The binder, a nanobody, covers a surface of 5-hydroxyisourate hydrolase from Clupeocephala where strands bearing histidine, leucine and proline are bordered by loops carrying arginine and tyrosine. All structures and changes in binding described here are computed, not measured.

Target sequence: MLTGKADLSTPLRQIMAAAASSPLTTHVLNTGDGIPAAKMAVSLHRLDSELMIWNMLSIGTTNEDGRCPGLISREAFISGMYKLRFETGSYWESLGQTSFHPYVEVVFTISSPEQRFHLPLLMSRFSYSTYRGS

Starting binder, the first lead: QVQLVESGGGVVQPGRSLRLSCAASGFTSSILYDGWYRQAPGKQRELVASIIIEDGDINYADSVKGRFTISRDNSKNTMYLQMNSLKPEDTAVYYCATFTFDEEEFDSSFHWGQGTQVTVSS

Here is the predicted structure of the unmutated complex.
């Protein structure tokens, strides 16, 4: 059993450093309105290559900055094929608008899980773009 | 910390041209998205033109297509908005915005300039 003790003399910096060291992060921007996409559902999945099915590893929502902390722990982050699923259609519906894409999935392969990966999503009602930051 | 400084605004007659510049400084490595937004008095801010840096994908508002051109000088980390055939309806404060990736923080963020006034009047 792992019992971590946070250093109470620097708790905020330790919390922020742990979040910054997360192996996989995302950031969603609503480019049409020029704002972060808040309250968007995001889920992370990993492919079970024997069964050829996607196993959900986590689900969350983007915060007011368009970020979704805690997608996966370092311990759970292994080599494999992953996808991030962004519920973009529901996001636009909540704003009283429609989207061409009912959702967006970004599929990617991790060969070196010891590295860090940042995968933002820039989206509008009609298009999206993503890239890998390293 | 990223800072954006717009320049090139002014007062011009209809049919004339202006070129806006947006110089970015105080960043670490890469700009992912550049956009020009504008806000006329009493109206909501709207996207005018944008570019996704990696793909080179450019988008324009319908009201400016054919008249405005967004471009970028990567060596100067500066983006531009060439505004031709200006109309009184183009009168607004123009803001540049950029989405960046910061290698030191290993995170991205969205940044705004303070705006530059463009006035098109006879």

Numbering runs sequentially along each chain rather than by an antibody scheme. Mutations are always in the binder.

## I52W and F110H

Say we engineer I52W and F110H into the binder. Gain, loss, or no real change in binding?

Prediction: a large loss. In the current lead, Ile52 in CDR2 touches target Ser129, and Phe110 in CDR3 lies against target Leu29 and Gly34. The variant cannot be placed reliably, so added bulk, added polarity or both could be responsible.

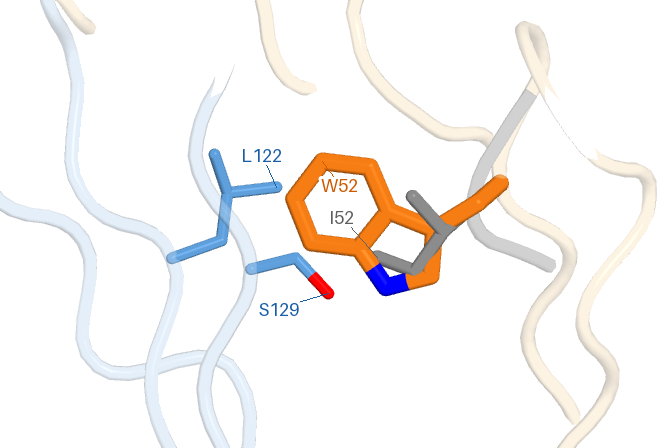
I52W, overlaid on the earlier pose near target Leu122 and Ser129, with the old side chain gray, the new one orange and target residues blue. Here and below, any dashes link polar atoms that lie close in one sampled model; a bond that most other predictions lack is treated as absent in the text.

## Y33N and F106E

Is the Y33N/F106E variant worse at binding than the current lead?

Prediction: yes, much worse. Tyr33 in CDR1 normally rests on target Thr31 and Leu122, and Phe106 in CDR3 on target Arg116, Phe117, His118 and Ser134. With both rings replaced by polar groups, no dependable binding mode emerges.

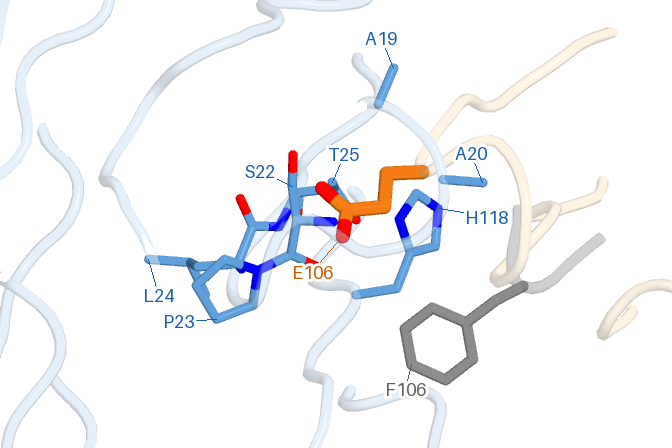
F106E, overlaid on the earlier pose, with target residues including Pro23, Leu24 and His118.

## Y33T and F106R

Should we expect the Y33T/F106R variant to keep, gain or lose binding?

Prediction: likely to lose it, by a wide margin. The same rings are removed, and the pose is again uncertain. Neither charge at 106 fares well, but both variants also lack Tyr33, which confounds the comparison.

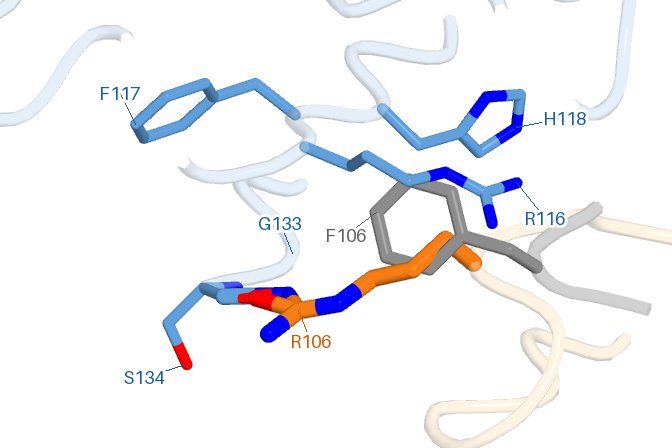
F106R beside target Arg116, Phe117 and His118.

## Y33I

Statement: Y33I would impair recognition of the target. True?

Prediction: true, severely. This mutation alone leaves no convincing pose. Isoleucine is hydrophobic too, so the contact with target Thr31 and Leu122 probably depends on tyrosine's reach or shape. Losing Tyr33 could also explain the previous two results.

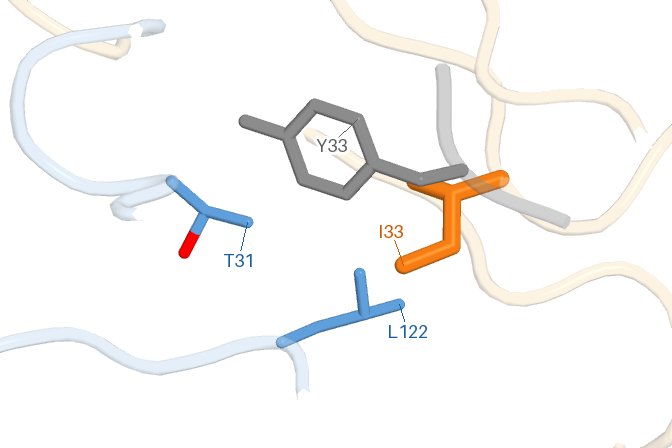
Y33I beside target Thr31 and Leu122.

## D107L

Say we introduce D107L. Does binding rise, fall or hold?

Prediction: it falls. Asp107 in CDR3 forms a salt bridge with target Arg67, whereas leucine merely leans on it. Binder Ser108 gains contact with target His118, apparently too little to replace the charge pairing.

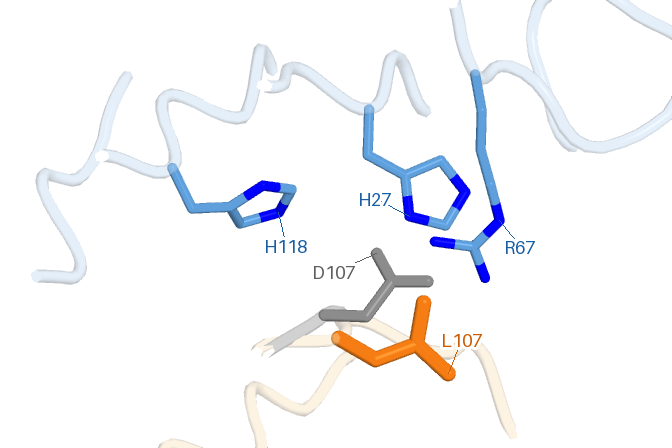
D107L near target His27, Arg67 and His118.

## S108T

Does the S108T variant bind less well than the current lead?

Prediction: no, it binds better and becomes the current lead. Threonine keeps this CDR3 serine's hydrogen bonds to target His27, Arg67 and His118, and also nestles against His118 and Pro120. Its extra methyl group plausibly fills space without sacrificing the hydroxyl.

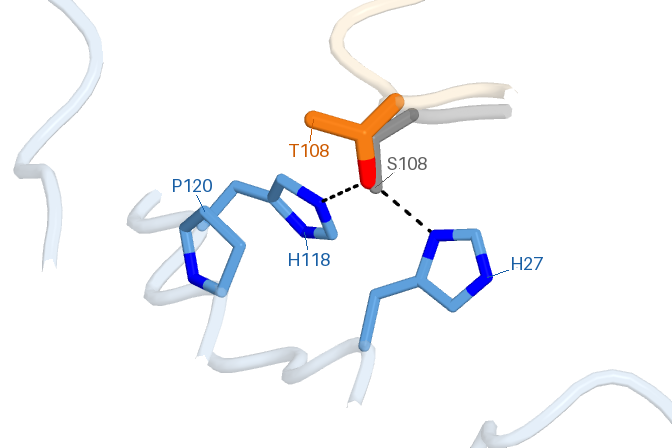
S108T among target His27, His118 and Pro120.

## F99M and D107A

Is the F99M/D107A variant expected to keep, gain or lose binding?

Prediction: likely to lose a great deal. Phe99 in CDR3 covers target His27, Leu29, Pro120 and Leu122, while Asp107 bonds to target Arg67 and His118. Without the ring and the charge, the variant has no reliable pose, and the cost cannot be divided between them.

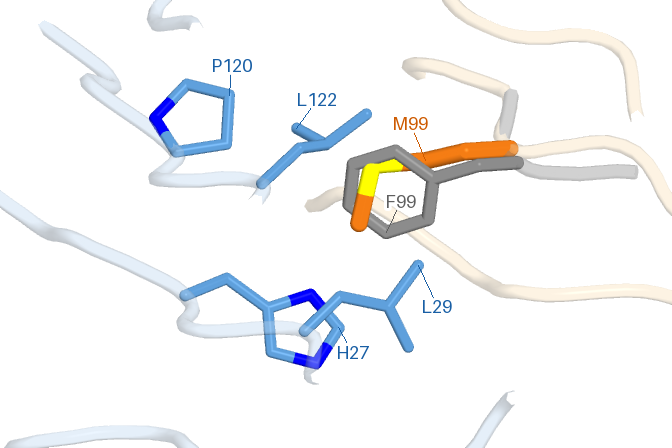
F99M with target His27, Leu29, Pro120 and Leu122.

## F101N and T108I

Statement: F101N with T108I would impair recognition. True?

Prediction: true, and greatly. Phe101 in CDR3 contacts target His118 and Gly133, and Thr108 hydrogen-bonds to target His27 and His118. The variant's placement is uncertain, but asparagine lacks the ring and isoleucine the hydroxyl, so either might matter.

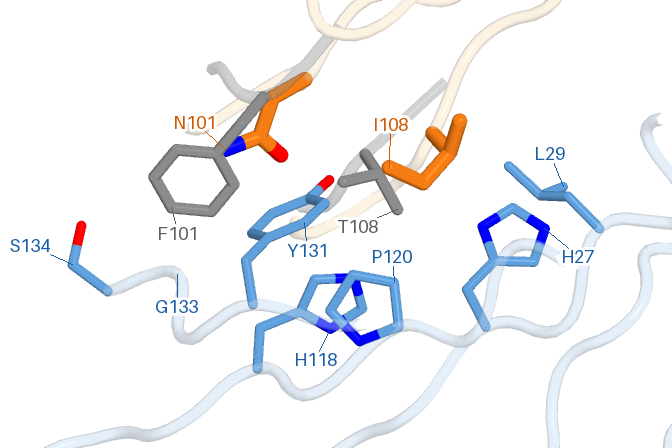
T108I and F101N near target His27, His118, Pro120 and Gly133.

## Y33V and F101N

Suppose we build in Y33V and F101N. Gain, loss, or no real change?

Prediction: a large loss. The rings facing target Thr31 and Leu122, and target His118 and Gly133, are gone, and no trustworthy pose remains. Given the Y33I result, this says little about F101N itself.

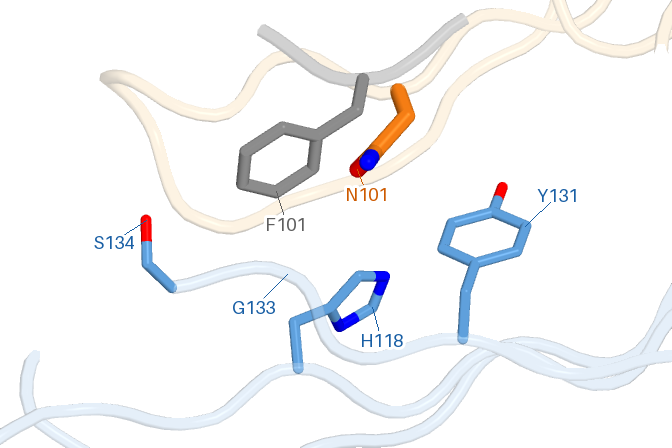
F101N near target His118, Tyr131 and Gly133.

## F106M and D107N

Is the F106M/D107N variant a poorer binder than the current lead?

Prediction: yes, it is poorer. Met106 still touches target Arg116 and Phe117, but not His118. Asn107 also lets go of that histidine, and reduces the salt bridge with target Arg67 to a hydrogen bond. Lost charge is a plausible cause, as with D107L, though it is not isolated here.

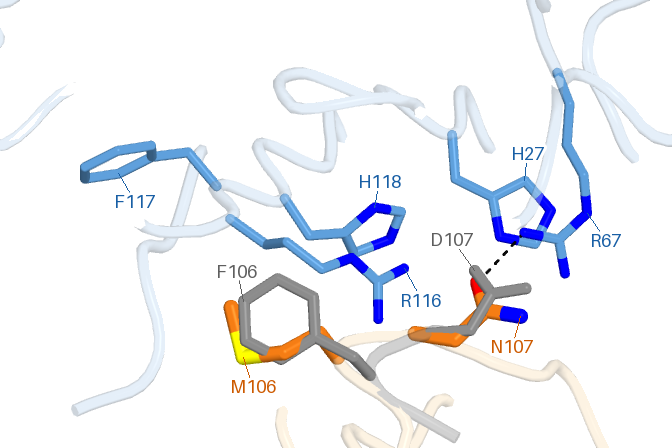
F106M and D107N with target Arg67, Arg116, Phe117 and His118.

## I52V and T100V

Would you expect I52V with T100V to keep, gain or lose binding?

Prediction: likely to gain, and both mutations join the current lead. Where Ile52 touches target Ser129, Val52 meets Thr31 and Leu122. Position 100 in CDR3 has no consistent target contact before or after, so any contribution is probably indirect.

Elsewhere, binder Ser30 gains a hydrogen bond to target Tyr131, binder Tyr33 reaches target Leu29, and framework Tyr37 moves its hydrogen bond from the backbone of target Thr31 to that of Gly34. Binder Phe99 and Phe110 shed some contact. The nanobody seems to settle differently, and neither mutation can claim sole credit.

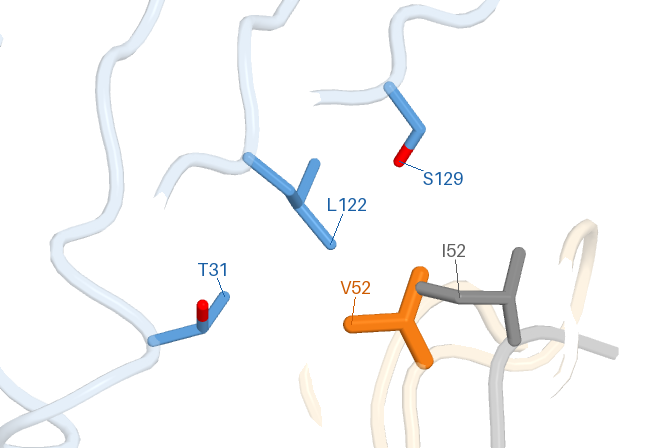
I52V near target Thr31, Leu122 and Ser129.

## F99Y and F101H

Statement: F99Y with F101H would weaken recognition. True?

Prediction: true, by a large margin. Tyr99 keeps the old contacts, touches target Pro120 and hydrogen-bonds to target His27. However, His101 keeps only target Gly133, losing His118 and Tyr131, and binder Val52 leaves target Leu122. Lost packing or the cost of burying a hydroxyl may outweigh the new bond.

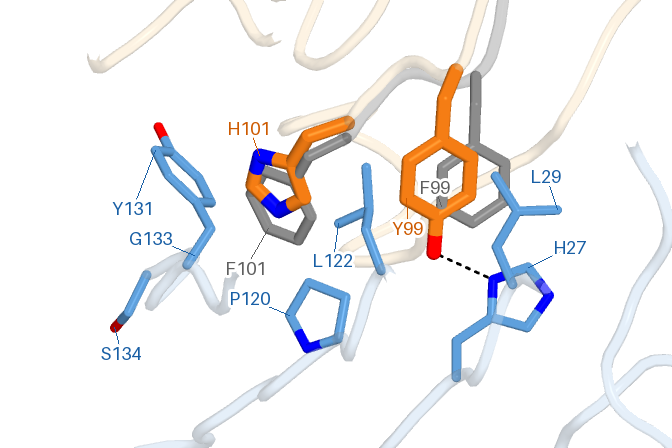
F99Y and F101H with target His27, Leu29, Tyr131 and Gly133.

## L32V and T108S

Say we make L32V and T108S. Is binding stronger, weaker or unchanged?

Prediction: weaker. Val32 in CDR1 still touches target Tyr131. Ser108 keeps its hydrogen bonds but gives up packing against target His27, His118 and Pro120, and several neighbouring contacts revert to their starting arrangement. This fits a role for threonine's methyl group, although L32V may contribute.

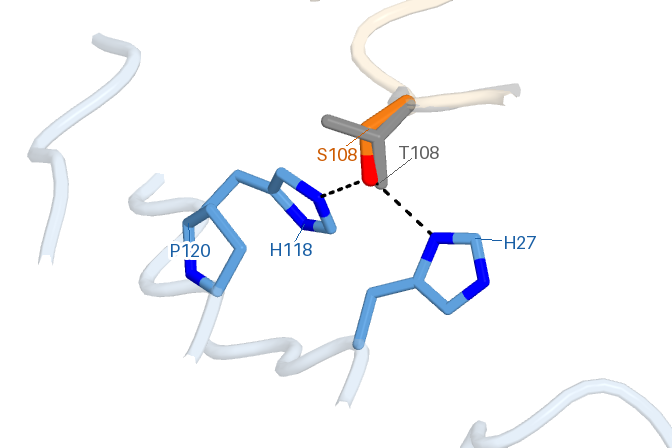
T108S among target His27, His118 and Pro120.

## S30T and F106V

Is the S30T/F106V variant worse at binding than the current lead?

Prediction: no, it is better, and it becomes the current lead. Thr30 in CDR1 preserves serine's contacts with target Tyr131. Val106 covers less than phenylalanine, but stays on target Phe117 and His118 and gains a backbone hydrogen bond to Arg116.

Binder Phe101 now reaches target Pro120, binder Glu103 hydrogen-bonds to target Tyr131, and binder Thr108 adds a backbone bond to target His118. Valine favors extended backbones and may help CDR3 align with the target, though its effect is not separated from S30T.

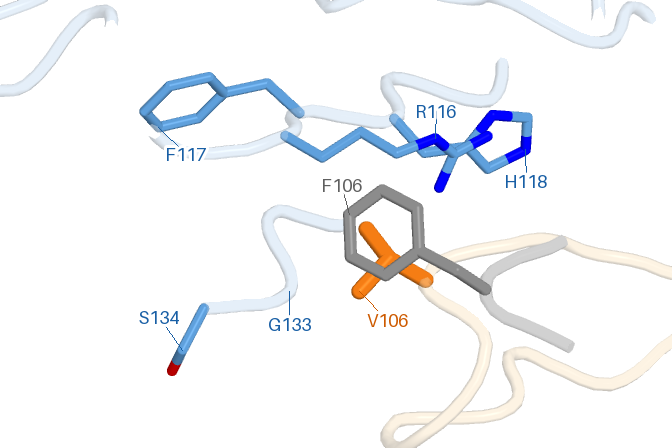
F106V beside target Arg116, Phe117 and His118.

## D57A and F101Y

Is the D57A/F101Y variant likely to keep, gain or lose binding?

Prediction: likely to keep it, and the current lead stands. Tyr101 matches phenylalanine's contacts with target His118, Pro120, Tyr131 and Gly133. Ala57 in CDR2 drops a hydrogen bond to target Ser127, and binder Glu103 loses its bond to Tyr131. Those bonds seem dispensable, unless the mutations offset each other.

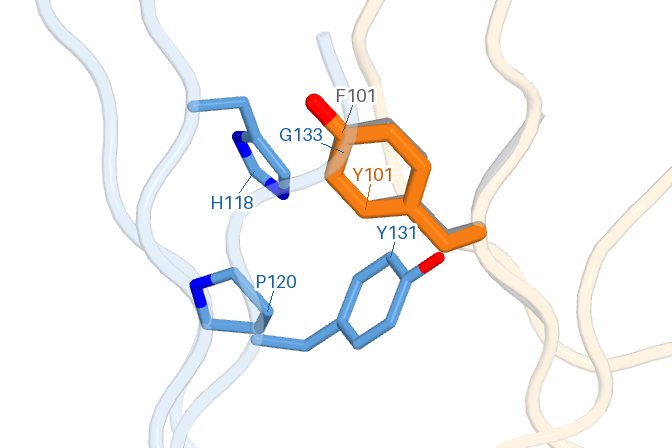
F101Y with target His118, Pro120, Tyr131 and Gly133.

## What the predictions favor

The best design carries S30T, I52V, T100V, F106V and S108T. It has a confidently modelled interface and is predicted to bind far better than the start.

Final sequence: QVQLVESGGGVVQPGRSLRLSCAASGFTSTILYDGWYRQAPGKQRELVASIVIEDGDINYADSVKGRFTISRDNSKNTMYLQMNSLKPEDTAVYYCATFVFDEEEVDTSFHWGQGTQVTVSS

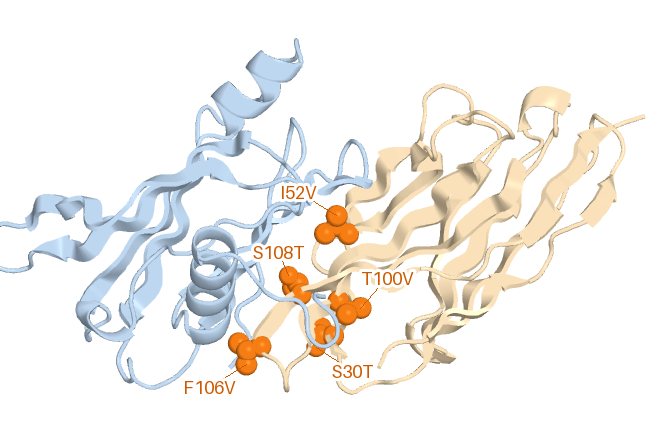
The final complex, with the target pale blue, the binder pale orange and the mutated side chains as orange spheres.

The predictions favor aromatic binder residues over the target's strands: Tyr33 by target Leu29 and Thr31, Phe99 on His27, Leu29 and Leu122, and phenylalanine or tyrosine at 101 against His118 and Tyr131. They also favor a negative charge at binder position 107, facing target Arg67, and threonine at 108, which combines hydrogen bonds with close packing. Positions 33, 107 and 108 have the clearest evidence, each having been mutated alone.

Paired mutations suggest that compact valine suits binder positions 52 and 106. The changes to avoid are replacing Tyr33 with a smaller side chain, neutralizing Asp107 and, less certainly, stripping Thr108 of its methyl or hydroxyl, or putting small polar residues or histidine at 101.